Q: The target is a Tsi6 domain-containing protein from Gammaproteobacteria: MKDIDLLTKLLGECETRLRRTPDFRPLMIVKEEVQYLVALMEGKTKDRSNLANIQIGLLAVREFEADDPEFAELIFQAADVVKKLR

The starting nanobody, numbered sequentially along its chain, is: QVKLQESGGGLVQPGGSLRLSCASSVPISIFLLMGWYRQAPGKQRELVAGILSNGQTYYADSVKGRFTISRDDAKNTVFLQMNSLTTEDTAVYYCNARKIRNYERYDYWGQGTQVTVSS

Predicted complex (target, then binder):
Amino acid sequence: MKDIDLLTKLLGECETRLRRTPDFRPLMIVKEEVQYLVALMEGKTKDRSNLANIQIGLLAVREFEADDPEFAELIFQAADVVKKLR
Amino acid sequence: QVKLQESGGGLVQPGGSLRLSCASSVPISIFLLMGWYRQAPGKQRELVAGILSNGQTYYADSVKGRFTISRDDAKNTVFLQMNSLTTEDTAVYYCNARKIRNYERYDYWGQGTQVTVSS
């Protein structure tokens, strides 16, 4: 799976869950950070300064792994993309 | 094969301190996340602290301000400094390391080290 395809899938899973819980802050953060990563990978931004502050890996462990392990797995895969970009 | 070896557990009085170490047989830079979990008798294993490859850290609310996770990549070791210990901290402490490769997750666990806080 290409990294961009992974990130696009994760965005879709974020949006599906936000339709049910639209103001869940940790999920909004995951979506926002993944949107930044997509923009970076598509060349829509060259600003790499936010890579250091990406927190999706910690959010996956804290908020999602116990109750939503398949979603958390997608987030861990995305966190590995961040590691490679750094 | 990846092997994780915990050390530093033991018996300590309330208010005391211990430092746990988790030595890895491979460079820890290959892991996305390393962390400490604990399991008390009759309870589920719970995450205590985690550290990502970029140095970001997470702590369970019950240990925040008392425990510090750190990493030393040159020694292939992750540490947990535990201060102001209470009897509620009594548990077996397990080191975990998580690697992603080719979109697959690999989890590695140590055998655990006992921490007992007792008068």

Every structure and binding outcome here comes from computation rather than experiment.

Does the binder variant I100->V retain, exceed or fall short of the starting design's binding?

A: It is predicted to fall far short. In the binder's CDR3, I100 rests against F76, Q77 and D80 on a target helix. Valine is one carbon smaller, and with it no reliable binding pose emerges, which suggests that this position needs isoleucine's reach. The starting design remains the current lead.

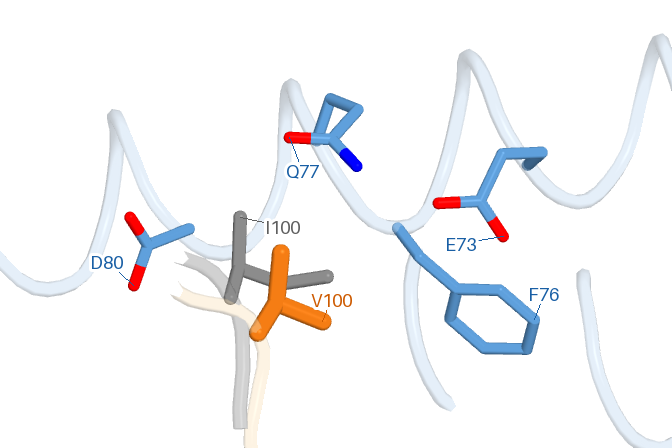
Binder edit I100->V beside target E73, F76, Q77 and D80, with the old side chain gray, the new one orange and the target's residues blue. Each close-up shows one of several predicted models, with close polar atoms joined by dashes; the text counts only contacts that most of the models share.

Q: Assuming a variant with N54->I and Y103->D were built, would it beat the current lead?

A: Probably not; it is expected to be far worse. Binder N54, in CDR2, lies against target R86. Binder Y103, in CDR3, hydrogen-bonds to target M1, D3 and Q77, and also packs against M1 and Q77. The variant has no dependable pose. Aspartate removes the ring and may repel target D3, but either edit could be responsible.

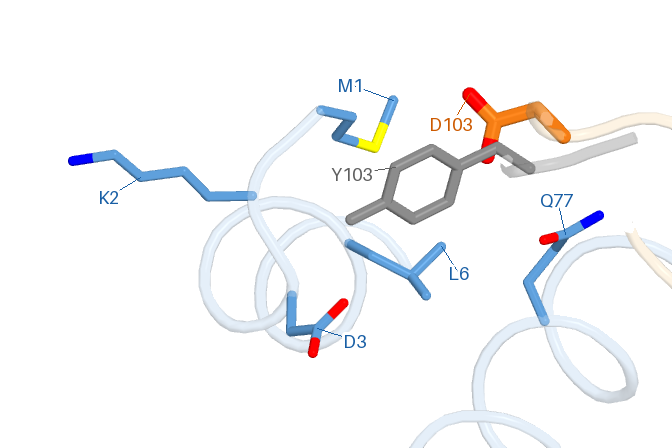
Binder edit Y103->D, overlaid on the earlier design's pose, with target M1, K2, D3, L6 and Q77.

Q: Is combining L33->A, I100->V, N102->G and Y103->G bad news for binding?

A: Yes, predicted binding suffers badly. Binder L33, in CDR1, only grazes target V61 and F76, and binder N102 has no lasting contact, but I100 and Y103 are well engaged. With all four shortened, no convincing complex appears. The glycines may loosen CDR3, although I100->V is already damaging alone.

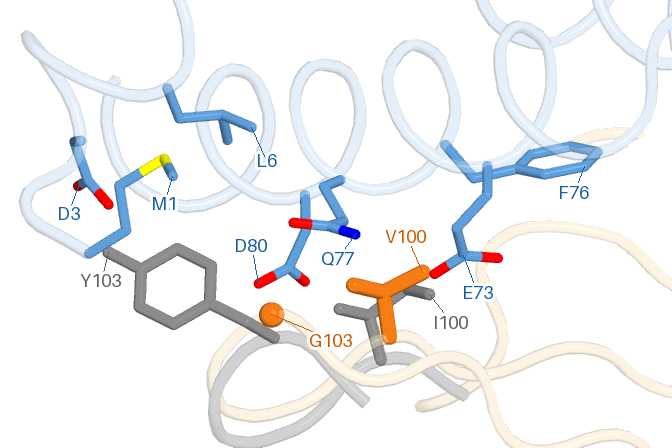
Binder edits Y103->G and I100->V with target M1, D3, L6, E73, F76, Q77 and D80.

Q: Does Y103->H alone retain, exceed or fall short of the current lead's binding?

A: It falls far short in the predictions. Tyrosine hydrogen-bonds to the backbone of target M1 and D3 and to the D3 side chain, while the histidine variant cannot be placed with confidence. Histidine is also aromatic and polar, but is probably too short to make those bonds.

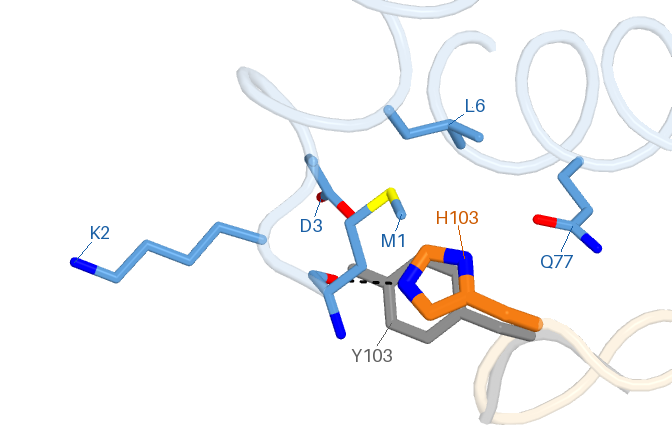
Binder edit Y103->H with target M1, K2, D3, L6 and Q77.

Q: If L33->M were built, would it beat the current lead?

A: Most likely, yes; modelled binding improves. Where leucine only brushes target V61 and F76, methionine packs against both, plausibly because its longer, flexible chain reaches this hydrophobic patch. Binder L47 loses contact with target V61, and binder Y58 with target L58, yet this variant becomes the current lead.

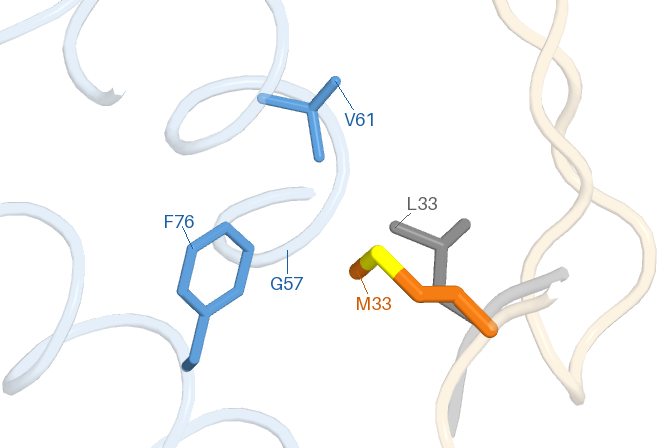
Binder edit L33->M with target G57, V61 and F76.

Q: Is L32->F bad news for binding?

A: Yes, computed binding drops steeply. Binder L32, in CDR1, sits against target F76 and A79, and phenylalanine leaves no trustworthy pose. Both side chains are hydrophobic, so the likely problem is the ring's size or shape.

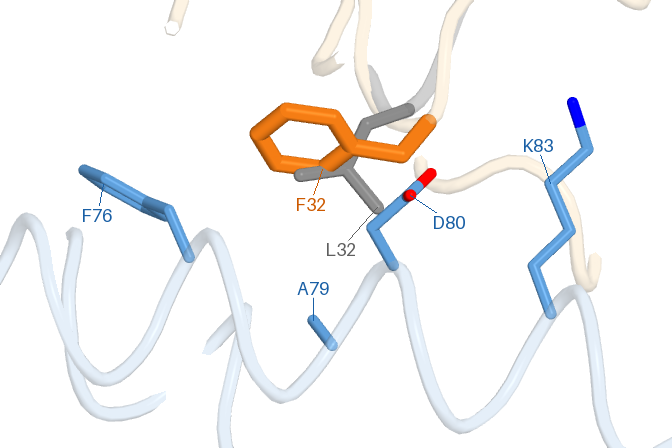
Binder edit L32->F with target F76, A79, D80 and K83.

Q: Does a variant with N54->Y, T57->S, R98->L and Y103->F match, exceed or trail the current lead?

A: It is predicted to trail by a wide margin. In the current lead, binder N54 touches target R86, binder T57 skims target L58, and R98 in CDR3 forms a salt bridge with target E65. Binder Y103 keeps its hydrogen bonds and now lies against target M1, K2 and L6. The variant finds no reliable pose. Losing the arginine's charge or the tyrosine's hydroxyl could explain that, but neither is isolated.

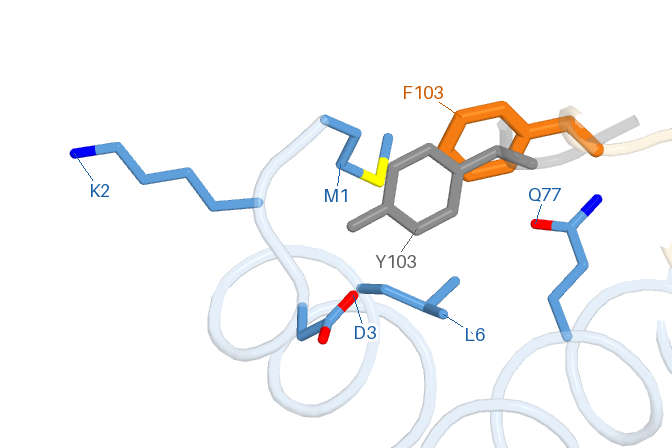
Binder edit Y103->F with target M1, K2, D3, L6 and Q77.

Q: Would a variant carrying L32->M, L52->V, S53->G and Y103->F beat the current lead?

A: Probably not; its expected binding is far worse. Binder L32 meets target F76 and A79, while in CDR2, L52 covers target G57 and L58, and S53 touches target K83. The edits reshape or shrink these side chains and remove the Y103 hydroxyl, and no credible complex remains. The blame cannot be assigned to any one edit.

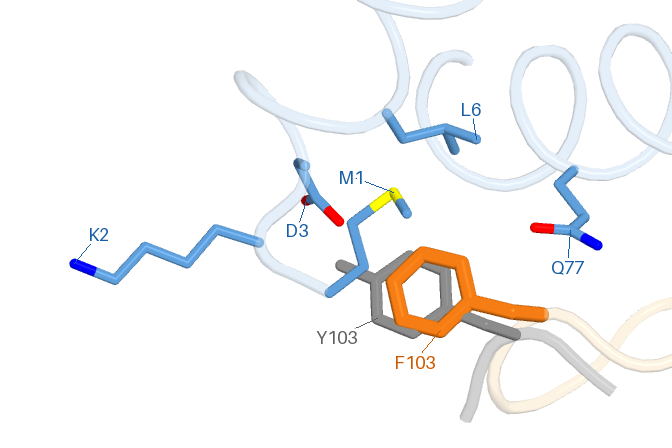
Binder edit Y103->F near target M1, K2, D3, L6 and Q77.

Q: Are S29->D, M33->L, L52->F and S53->D together bad news?

A: No, good news: predicted binding rises, and this becomes the current lead. Binder F52 keeps leucine's contacts with target G57 and L58 and also reaches V61, which the restored binder L33 hardly touches. Binder D53 stays against target K83 and adds a salt bridge to R86. Position 29, in CDR1, keeps its backbone hydrogen bond to target K83.

Elsewhere, binder N54 gains a hydrogen bond to the backbone of target A52, and binder Y58 regains target L58. The larger ring at 52 may cover the hydrophobic surface better, but its share is not isolated.

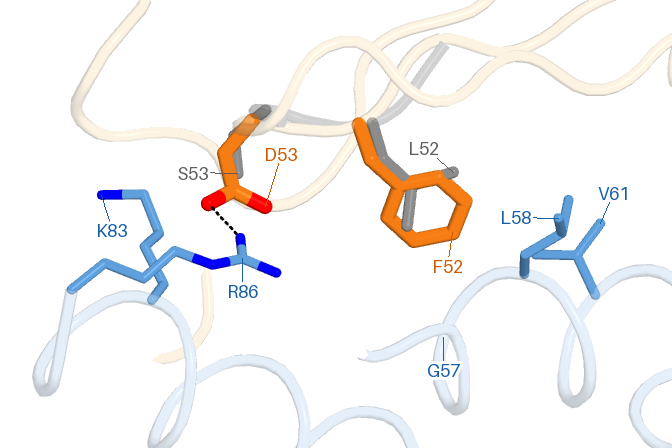
Binder edits L52->F and S53->D with target G57, L58, V61, K83 and R86.

Q: Does R105->L retain, exceed or fall short of the current lead's binding?

A: It falls short, as modelled. R105, in CDR3, forms salt bridges with target E65 and E73. Leucine keeps the packing against E73 and adds F76, while binder L47 and I100 pick up target V61 and F76, respectively. The extra packing apparently cannot replace charge pairing at this acidic patch.

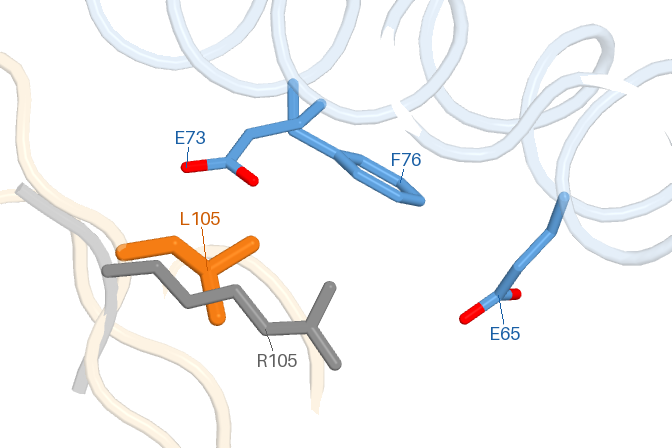
Binder edit R105->L with target E65, E73 and F76.

Q: Assuming Q56->N and I100->H were built together, would they beat the current lead?

A: Probably not; predicted binding is weaker. Binder Q56, in CDR2, rests on target Q55, whereas the shorter asparagine only skims I54, Q55 and L58. Binder I100 packs against target D80 here, and histidine adds F76, Q77 and a hydrogen bond to E73.

Meanwhile, binder N54 switches its hydrogen bond from the backbone of target A52 to that of I54, and binder Y103 loses its contact with target K2 and its bond to Q77. These losses may outweigh the gains, though the two edits cannot be separated.

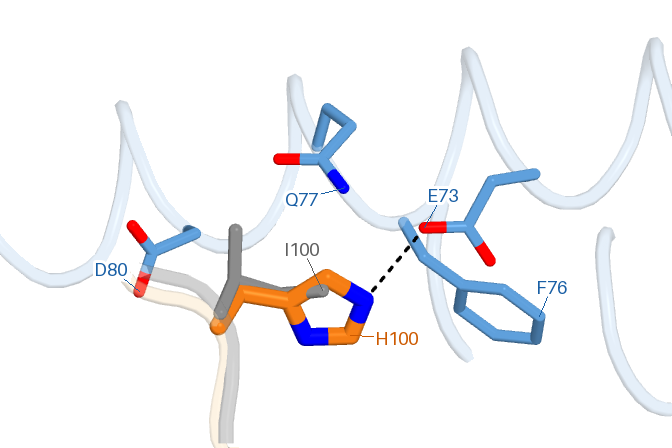
Binder edit I100->H with target E73, F76, Q77 and D80.

Q: Is L33->N bad news for binding?

A: No, it's neutral news: computed binding is about the same. Leucine only grazes target V61 and asparagine makes no lasting contact, so there seems to be little to lose. Binder Y58 also lets go of target R62. The current lead keeps L33.

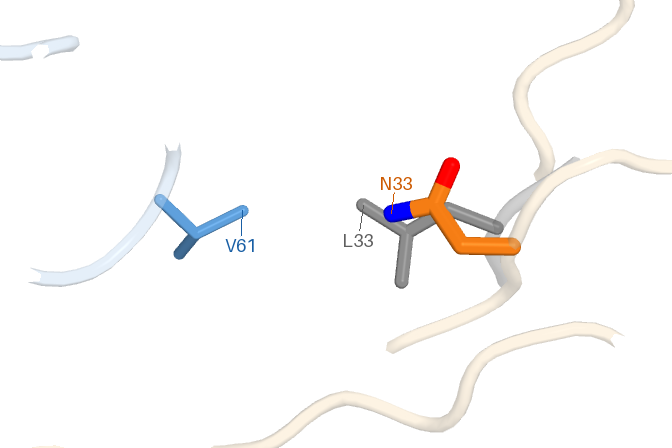
Binder edit L33->N with target V61.

Q: Does reverting with D53->S match, exceed or trail the current lead?

A: It is predicted to exceed it, and becomes the current lead. Serine still touches target K83, but the salt bridge to target R86 disappears, as does binder N54's bond to target A52. The contacts do not explain the gain. One possibility is that stripping water from aspartate costs more than its salt bridge returns.

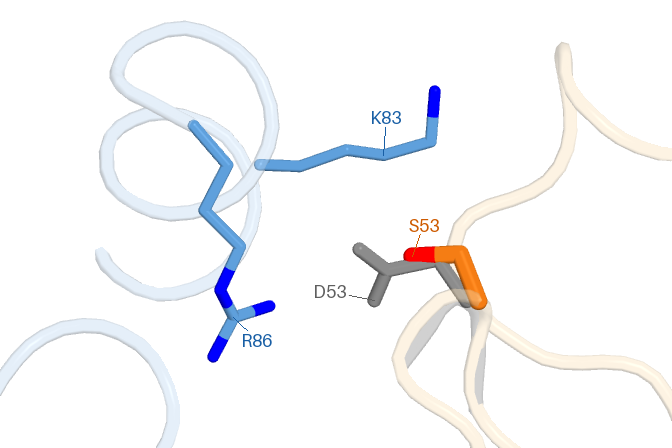
Binder edit D53->S with target K83 and R86.

Q: If N54->D were built, would it beat the current lead?

A: Probably not; they are expected to be even. Aspartate keeps asparagine's packing against target R86 and adds a salt bridge to it. Again, pairing a charge with that arginine brings no apparent benefit, and N54 stays.

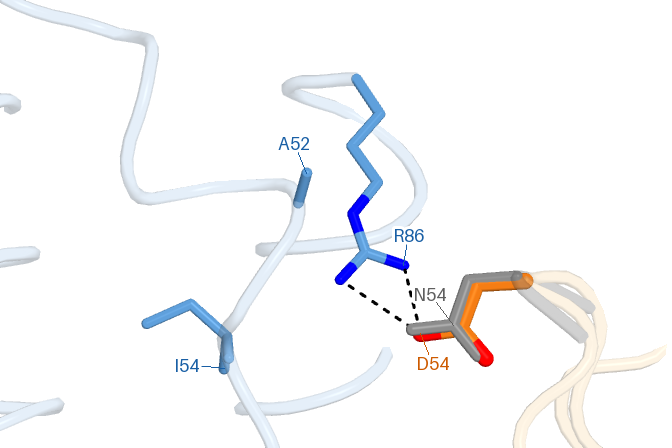
Binder edit N54->D with target A52, I54 and R86.

Q: Is L33->M with E104->R bad news?

A: No, modelled binding rises, and both edits join the current lead. This time methionine, like leucine, only brushes target V61. Position 104, in CDR3, has no stable target contact with either side chain. Binder I100 gains packing against target F76, but the edited residues' own contacts do not explain the improvement, and neither edit can take sole credit.

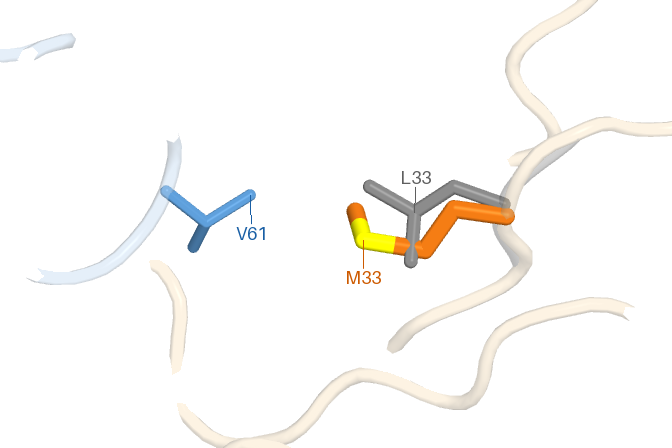
Binder edit L33->M with target V61.

Q: Does a variant with I30->F, F52->Y, N54->S and R98->K retain, exceed or fall short of the current lead's binding?

A: It falls far short in the predictions. Binder position 30, in CDR1, grazes target K83 either way. Binder Y52 keeps target G57 and L58 but trades V61 for A79, and binder S54 hydrogen-bonds to target R86 instead of packing against it. Binder K98 preserves arginine's salt bridge to target E65 and its contact with F76.

Elsewhere, binder Y37, L47 and R105 gain contacts with target E65, V61 and F76, respectively, while binder Q56 and Y58 lose their packing against target Q55 and V61. The hydroxyl at 52 may suit the hydrophobic patch poorly, but no single contact clearly explains so large a drop.

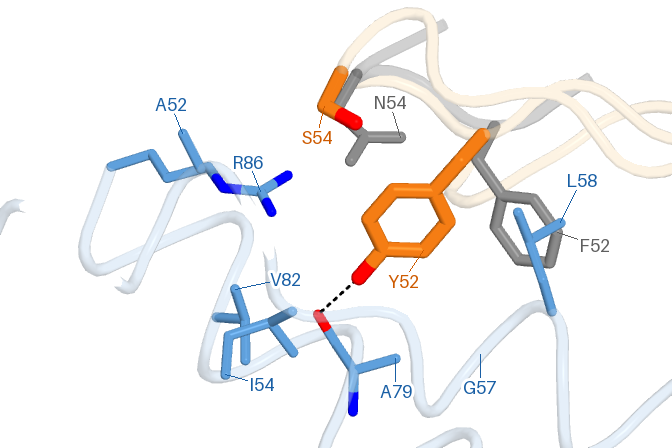
Binder edits F52->Y and N54->S with target A52, I54, G57, L58, A79, V82 and R86.

Q: Would a variant with L32->E and Y103->W beat the current lead?

A: Probably not; it is expected to bind far worse. Glutamate puts a charge where leucine meets hydrophobic target F76 and A79. Tryptophan adds bulk and lacks tyrosine's hydroxyl for bonding near the target's N-terminus. Either could explain why no reliable pose emerges, and neither is kept.

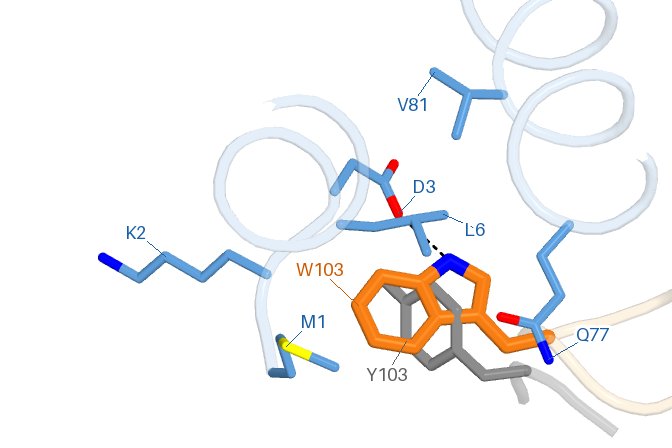
Binder edit Y103->W with target M1, K2, D3, L6, Q77 and V81.

Q: Which design is best overall?

A: The one carrying S29->D, L33->M, L52->F and E104->R, which has a confidently modelled interface and is predicted to bind far better than the start: QVKLQESGGGLVQPGGSLRLSCASSVPIDIFLMMGWYRQAPGKQRELVAGIFSNGQTYYADSVKGRFTISRDDAKNTVFLQMNSLTTEDTAVYYCNARKIRNYRRYDYWGQGTQVTVSS

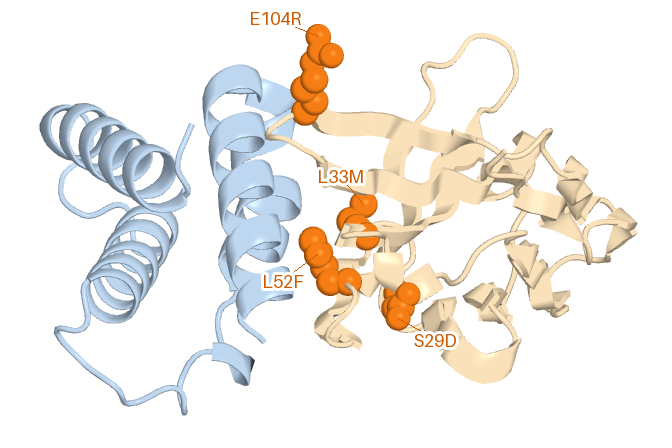
The whole final complex, with the target pale blue, the binder pale orange and the side chains that differ from the start as orange spheres.

Q: What does this target want from a binder?

A: In CDR3, the predictions favor tyrosine at 103 to bond with the target's N-terminus, isoleucine at 100 against target F76, Q77 and D80, and arginines at 98 and 105 facing the acidic patch of target E65 and E73. The evidence is more direct for 105 than for 98.

In the other loops, they favor leucine at 32 against target F76 and A79, and serine over aspartate at 53. Methionine at 33 helps alone in one setting. Phenylalanine at 52 covers target G57, L58 and V61 in the best design, supported by binder Q56 and Y58, though like D29 and R104 it is never tested alone.

The predictions argue against replacing binder Y103, shortening I100, putting a bulky ring at 32 or trading R105's charge for packing. They also give no reward for adding an acidic side chain to pair with target R86.